The target is a DUF982 domain-containing protein from Pseudorhizobium. Its site is a largely helical surface, edged by loops and strands, where hydrophobic side chains lie among charged ones.

Target sequence: MRDLCFLAPVPIVVGVGYPAQIESVLGATAFLNDRPSWQRDRLYSLALKACRAALAGEIEAETARTAFTAFARRHGLLAYEDDHLPAILTDAPADARQPV

Starting antibody Fv: VH: EVQLQQSGPELVQPGASVKISCKTSGYTFKKSVMHWVKQSHGKSLEWIGGISAYNDKASYKQSFKDKATLTVDKSSSTAYMELNSLTSEDSAVYYCATTDLDYWGQGTLVTVSA VL: DILLTQSPAILSVSPGERVSFSCRASQSVFFFLHWFQQRINGSPRLLIEYADIRASGIPSRFSGSGSGTDFTLTINSVESEDIADYYCQQSLRRVQTFGSGTKLEIK

The two are predicted to dock like this:
């Protein structure tokens, strides 16, 4: 029960950085803790609260995933994956992680 | 822009099955969860279940567990719901909706009549 | 399952009036309560998420308040385009539930 994996990853991109996948409540919590102050609005607070409640076993991981996704959507952080454009880059995060 | 386009209305006999499609575009379908909702005429909305397009895992409200089957086709970015052993009580509009329920399909009317 | 009770079933008001919709949960849903508008022959439209946050593109005349078990949707000056059914919905549990709805009529 410490796994707290999401039913589906949340695809994230920040600025010109690499796309990343947030796959768990722990991953979402770490991402939220690294947000700059101008992104720390009410949805940020709700998403962080939801993630902490899920870690405490008080709510389900999917509930936290949904709140985290709402935060990411509000701030334009959700990545769009285009099968054509990033064929080399989008064969999963593995390509972005330089598999060799 | 996110779009969810559902298949057209169905007029079916009692005991039959129907399969409703929900074709999506404008977001990363294979890293998402799709929800299905029933609305009987003049009644509220009732959650049926959800399916992860990432790992194909579905969950259902207990009352729909033997009625509905949720599947996905990642290659066409399409979610499906099959309803079996139809009765007049299954006559309703059925919706697909994204994880946050912020985008909804247009609805599919299913009418079960003799 | 968490029961959501909406009251009243029907609100009949004049254009420009302030109107409030009530939703009560059978147990605390904290802030995991959302409001939807559904016009005749339309799909549900998200108005308010997480009790008091307006969804993108929603006019400022709509607002939400509350936490725990008691929640309110308010339209501070009703317009004719607001004729619709209004539903609350909770997302605290995996089995999501909706309220029975409140129909808004314009005199």
């Amino acid at each position: 029960m410490r796994d707290l994996c999401f039913l589906a990853p949340v695809p994230i991109v920040v600025g010109v950085g690499y796309p990343a996948q947030i796959e768990s409540v722990l991953g979402a919590t770490a991402f939220l803790n690294d947000r700059p102050s101008w992104q720390r609005d009410r949805l940020y607070s709700l998403a962080l609260k939801a993630c902490r409640a899920a870690l405490a076993g008080e709510i389900e991981a999917e509930t936290a995933r949904t709140a985290f996704t709402a935060f990411a959507r509000r701030h334009g952080l959700l990545a769009y994956e285009d099968d054509h454009l990033p064929a080399i880059l989008t064969d999963a995060p593995a390509d972005a992680r330089q598999p060799v | 822009e996110v779009q969810l386009q559902q298949s057209g209305p169905e007029l079916v006999q009692p005991g039959a099955s129907v399969k409703i499609s929900c074709k999506t575009s404008g977001y990363t379908f294979k890293k998402s969860v799709m929800h299905w909702v029933k609305q009987s005429h003049g009644k509220s909305l009732e959650w049926i279940g959800g399916i992860s397009a990432y790992n194909d895992k579905a969950s259902y409200k207990q009352s729909f567990k033997d009625k509905a089957t949720l599947t996905v086709d990642k290659s066409s970015s399409t979610a499906y719901m099959e309803l079996n052993s139809l009765t007049s009580e299954d006559s309703a509009v059925y919706y697909c909706a994204t994880t946050d329920l912020d985008y909804w399909g247009q609805g599919t009317l299913v009418t079960v009549s003799a | 399952d968490i029961l959501l009770t909406q009251s009243p079933a029907i609100l009949s008001v004049s254009p420009g009036e302030r109107v409030s919709f009530s939703c009560r949960a059978s147990q605390s849903v904290f802030f995991f309560l959302h409001w939807f508008q559904q016009r005749i022959n339309g799909s549900p439209r998200l108005l308010i998420e997480y009790a008091d946050i307006r969804a993108s593109g929603i006019p400022s005349r709509f607002s939400g308040s509350g936490s725990g078990t008691d929640f309110t949707l308010t339209i501070n000056s009703v317009e004719s385009e607001d004729i619709a059914d209004y539903y609350c919905q909770q997302s605290l549990r995996r089995v999501q539930t909706f309220g029975s709805g409140t129909k808004l009529e314009i005199k």

Every structure here is a prediction, and binding outcomes are inferred from those models without any measurement. Antibody residues are marked HC (heavy chain) or LC (light chain) and numbered sequentially along each chain. Unmarked residues belong to the target.

Initially, HC CDR-H1 and CDR-H2 cover L7, A8, P9, P11 and Q21, while the LC lies across R42, L43, L46, T63 and A67. HC D100, HC D102 and LC E49 all form salt bridges with R73. Each candidate is made from, and compared with, the best so far, called the working design.

The first candidate, HC T99->V in CDR-H3, leaves predicted binding about the same. Threonine rests against T66, whereas the similarly sized valine only grazes E62, R65 and T66. That packing seems to matter little, and the mutation is not kept.

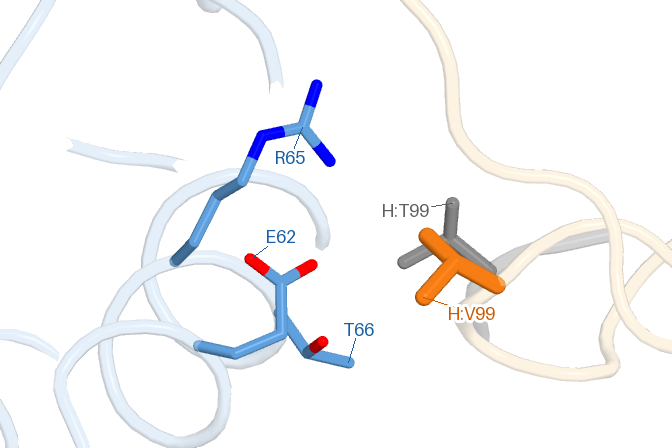
HC T99->V beside E62, R65 and T66, with the old side chain gray, the new one orange and target residues blue. Here and below, any dashes link polar atoms that lie close in one sampled model; the text counts only contacts that most of the models share.

Combining HC T99->E, LC F31->Y and LC Y50->L gives a candidate that ranks worse. The glutamate pairs with R65 but sits near the like-charged E62. LC Y31 keeps L46 and loses R42. In CDR-L2, leucine gives up the tyrosine's packing on L43, L46 and A67 and its hydrogen bond to the A67 backbone. HC K31 also loses contacts, so no single mutation can be blamed.

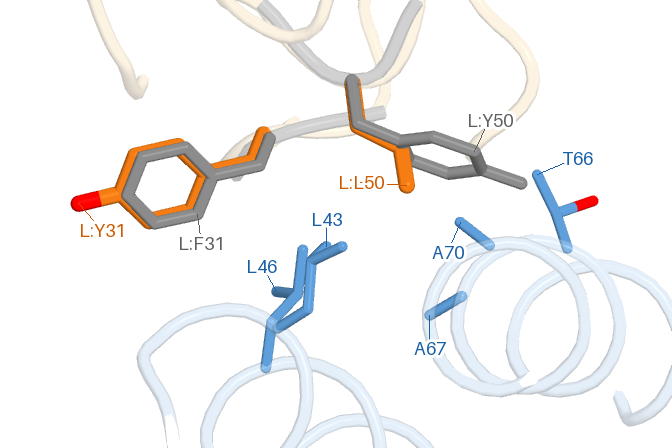
LC Y50->L and LC F31->Y near L43, L46, T66, A67 and A70, with the old binder overlaid on the new pose.

The framework mutation LC E49->I is predicted to improve binding. It trades the salt bridge with R73 for packing against L43, while HC K31 stops packing on Q21. With HC D100 and HC D102 already pairing with R73, a hydrophobic contact is plausibly worth more than another acid. This becomes the working design.

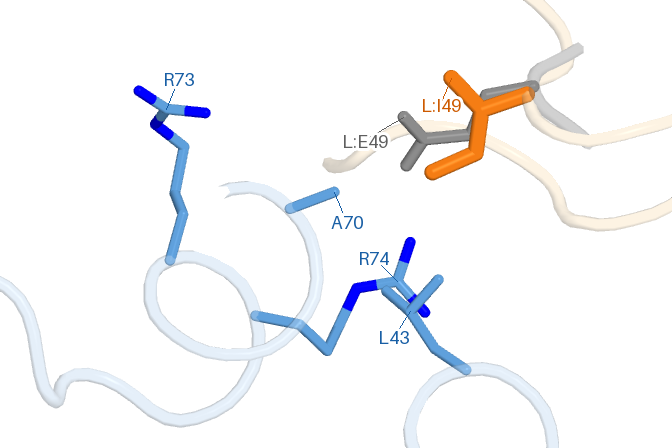
LC E49->I with L43, A70, R73 and R74.

With HC Y54->I, LC Y50->I and LC R94->L together, computed binding goes down sharply. Previously, HC Y54 covers A8 and P9, LC Y50 covers L43, L46 and A67, and LC R94 pairs with E60. Aliphatic replacements offer neither rings nor charge, but the model finds no reliable pose, so their separate effects are unknown.

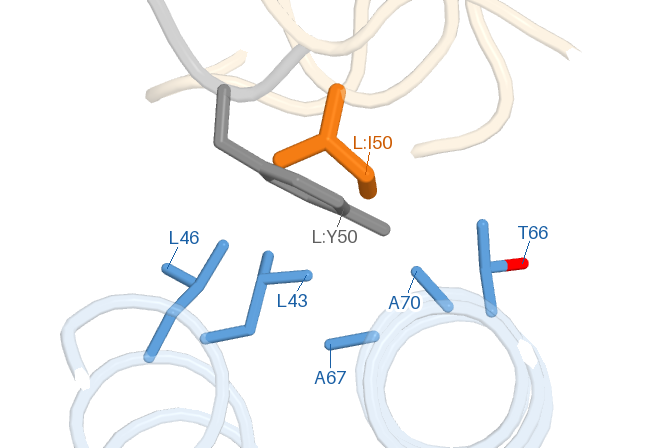
LC Y50->I with L43, L46, T66, A67 and A70.

Pairing HC T28->D with LC F32->W also ranks far worse. HC T28 only brushes P11 and the A79 to E81 stretch, while LC F32 sits against A50 and T63. An acid near E81 or an oversized ring could be responsible, but the candidate's placement is too uncertain to tell.

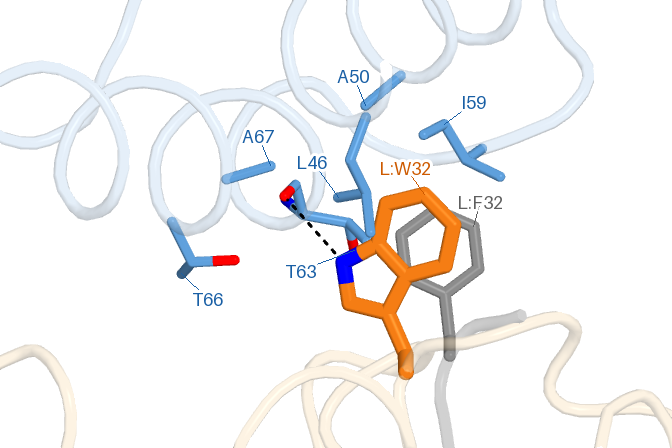
LC F32->W with L46, A50, I59, T63, T66 and A67.

For LC Y50->L alone, the predicted effect is negative. Leucine still touches A67 but loses L43, L46 and the backbone hydrogen bond. The pose shifts, bringing the LC against I59 and costing HC K31 its contacts with P11 and R65. The tyrosine's reach and hydroxyl probably help seat the whole antibody.

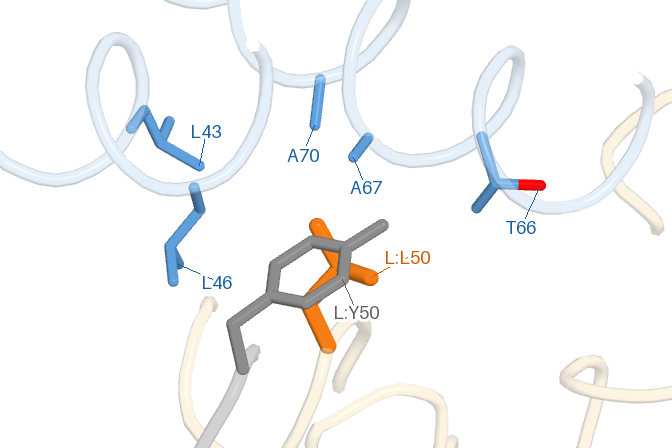
LC Y50->L with L43, L46, T66, A67 and A70.

HC S32->V, in CDR-H1, is predicted to bind worse. Serine lightly touches A8 and R65, and valine makes no consistent target contact. So small a contact change does not explain the result.

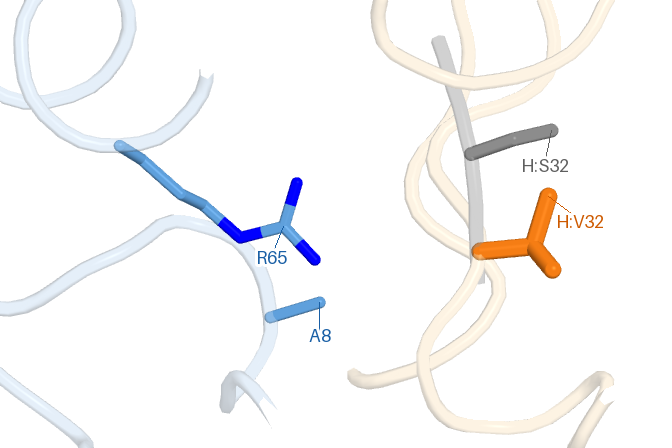
HC S32->V beside A8 and R65.

A candidate carrying HC K31->L, LC F31->E and LC I53->V ranks worse. HC L31 packs on P9, P11 and Q21, but the hydrogen bonds to Q21 and R65 disappear. LC E31 keeps L46 and turns packing on K49 into a salt bridge, while the shorter LC V53 keeps L43 and loses R42. The new charge pair and extra LC Y50 contacts apparently fail to cover these losses.

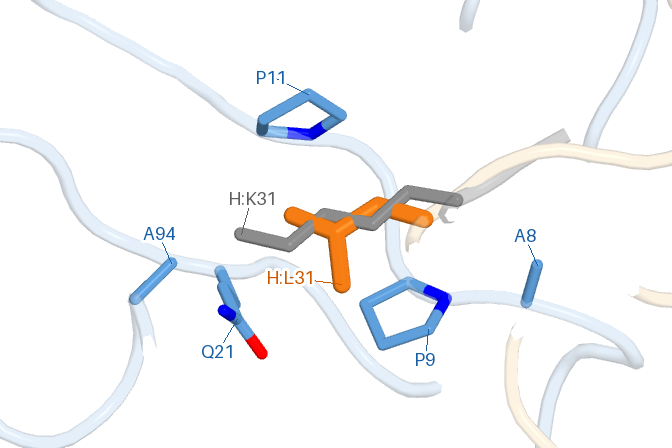
HC K31->L with A8, P9, P11, Q21 and A94.

HC S32->I is predicted to impair binding. Isoleucine loses serine's light touch on A8 and R65, and the pose moves. HC K31 lets go of P9 and R65, and HC S52 loses its hydrogen bond to L7. Together with the valine result, this suggests that branched hydrophobic side chains fit this part of the loop poorly.

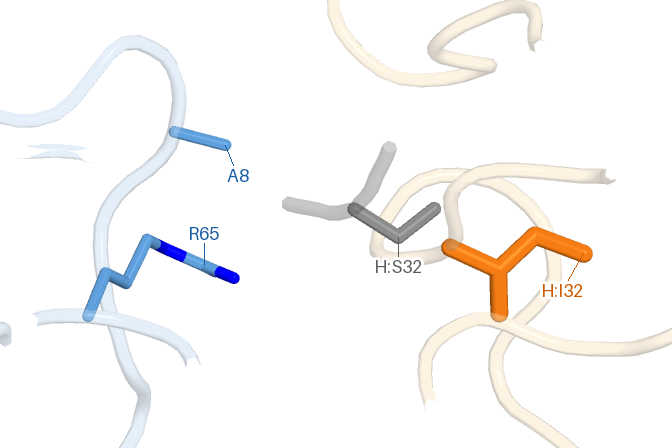
HC S32->I beside A8 and R65.

Computed binding holds about level with LC F31->W in CDR-L1. Tryptophan retains phenylalanine's packing on L46 and K49 and adds A50. There seems to be room for the larger ring but little reward, so phenylalanine stays.

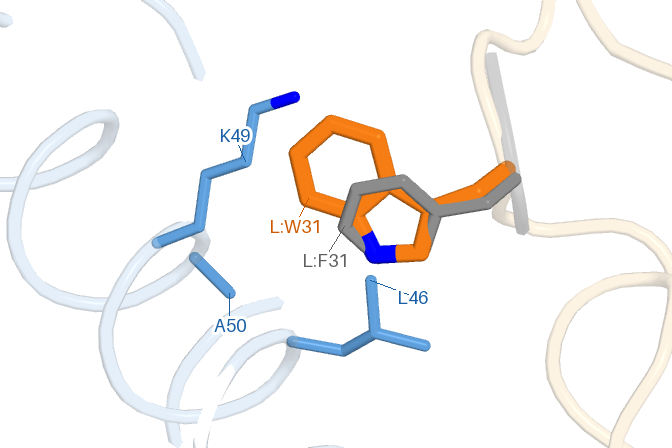
LC F31->W with L46, K49 and A50.

HC N55->R, in CDR-H2, ranks about the same. Asparagine just reaches L7, whereas arginine packs against it and hydrogen-bonds to the F6 and L7 backbone. The cost of ordering a flexible side chain may cancel the gain, and the mutation is dropped.

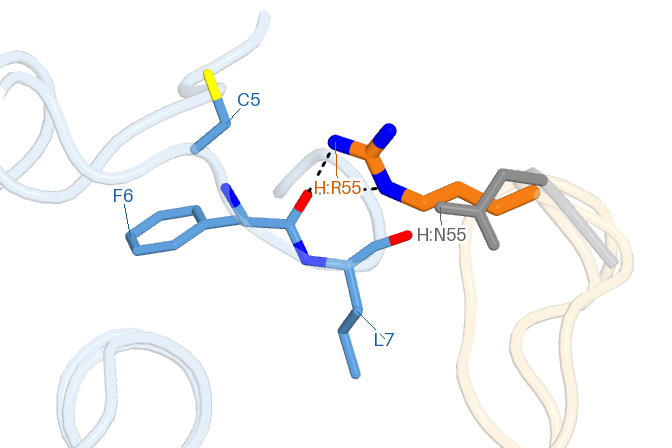
HC N55->R with C5, F6 and L7.

The predicted effect of LC L92->F in CDR-L3 is negative. The ring packs on I59 and T63, but the backbone hydrogen bond to T63 goes. As the pose shifts, LC I49 leaves L43 and LC R54 loses its hydrogen bond to R74. Extra bulk here seems to unsettle contacts elsewhere.

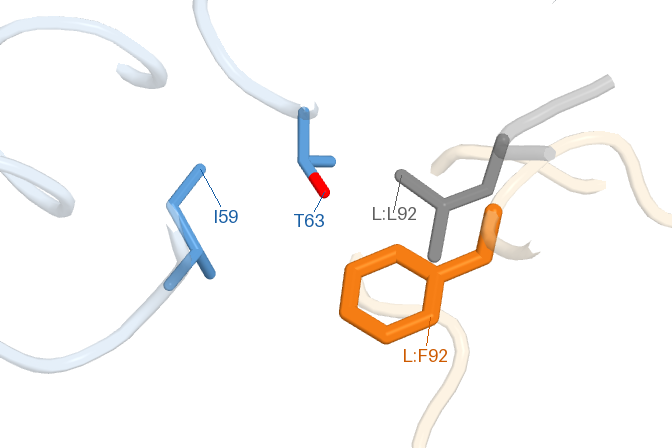
LC L92->F near I59 and T63, with the old binder overlaid on the new pose.

With HC T28->N and HC D102->F, computed binding goes up. Asparagine replaces threonine's glancing contacts with packing on P11 and a hydrogen bond to the E81 backbone. Phenylalanine keeps aspartate's packing on R73 without the salt bridge, and HC D100 also loses its bridge while settling against T66. An aromatic ring can suit arginine's flat, charged tip, though either mutation could supply the gain. Both enter the working design.

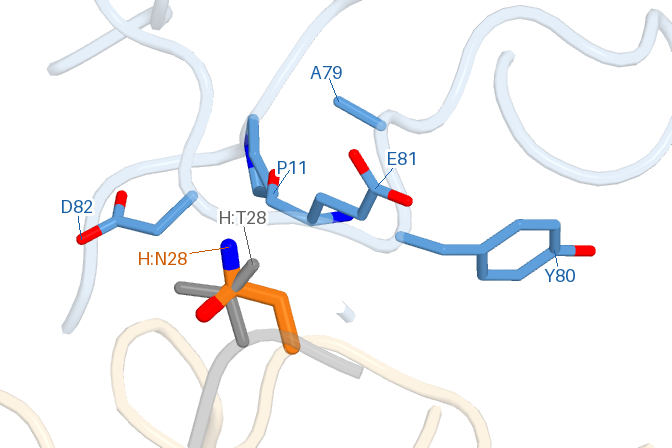
HC T28->N with P11, A79, Y80, E81 and D82.

Together, HC N28->T, HC Y54->R and HC D100->N are predicted to bind far worse. The pose is different, with HC T28 no longer holding P11 or E81 and HC N100 away from T66. HC R54 pairs with D83 in place of the tyrosine's packing on A8 and P9. Losing that ring may contribute, but its effect is not isolated.

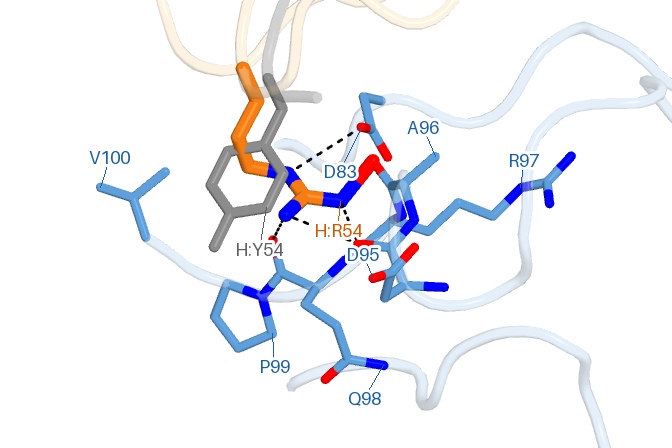
HC Y54->R near D83 and D95 through V100, with the old binder overlaid on the new pose.

The candidate with HC K31->R, HC T99->D and HC D100->N ranks better. HC R31 keeps P9, P11 and the Q21 hydrogen bond, though the R65 hydrogen bond and a salt bridge with D82 are lost. Where threonine only skims R73, HC D99 pairs with R65 despite the nearby E62. HC N100 swaps packing on T66 for hydrogen bonds to its backbone and to R73. HC Y27 also gains Y80, while HC Y103 leaves R73. Moving the acid within CDR-H3 may suit the arginines better, but the credit is shared, and all three mutations are kept.

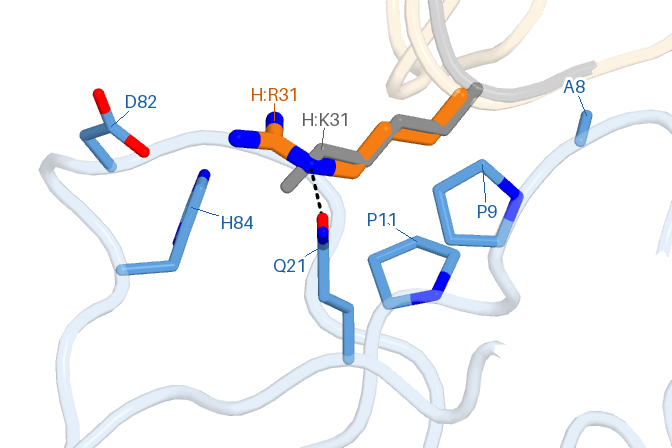
HC K31->R with A8, P9, P11, Q21, D82 and H84.

This is the best design overall, ranking far better than the start with a confidently predicted interface. It carries LC E49->I and HC T28->N, K31->R, T99->D, D100->N and D102->F.

Final sequences: VH: EVQLQQSGPELVQPGASVKISCKTSGYNFKRSVMHWVKQSHGKSLEWIGGISAYNDKASYKQSFKDKATLTVDKSSSTAYMELNSLTSEDSAVYYCATDNLFYWGQGTLVTVSA VL: DILLTQSPAILSVSPGERVSFSCRASQSVFFFLHWFQQRINGSPRLLIIYADIRASGIPSRFSGSGSGTDFTLTINSVESEDIADYYCQQSLRRVQTFGSGTKLEIK

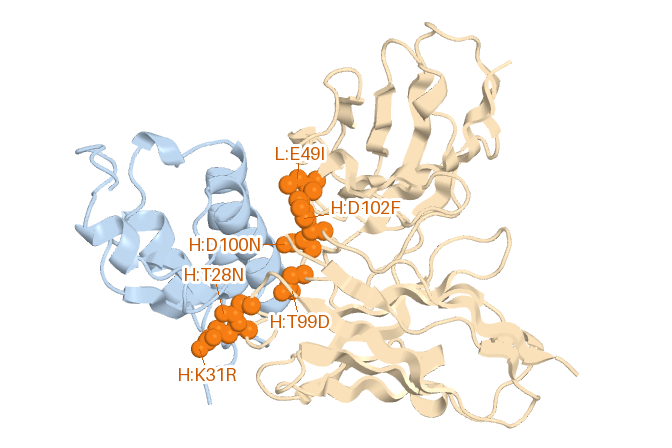
The final complex, with the target pale blue, the binder pale orange and side chains that differ from the start as orange spheres.

The predictions favor hydrophobic cover for L43, L46 and A67, with isoleucine at LC 49 and tyrosine at LC 50, the best-supported choices. LC 31 accepts phenylalanine or tryptophan. Around R65, T66 and R73, they favor aspartate, asparagine and phenylalanine at HC 99, 100 and 102, although these are tested only in combinations. The same caveat applies to asparagine at HC 28 and a long basic side chain at HC 31, facing P9, P11 and Q21. The best model also retains HC Y54 over A8 and P9, LC F32 against A50 and T63, and the salt bridges from LC D52 to R42 and LC R94 to E60.

The predictions disfavor leucine at LC 50, branched hydrophobic residues at HC 32 and phenylalanine at LC 92. Surrounding R73 with acids appears unnecessary, and added contacts offer little when they displace the rest of the interface.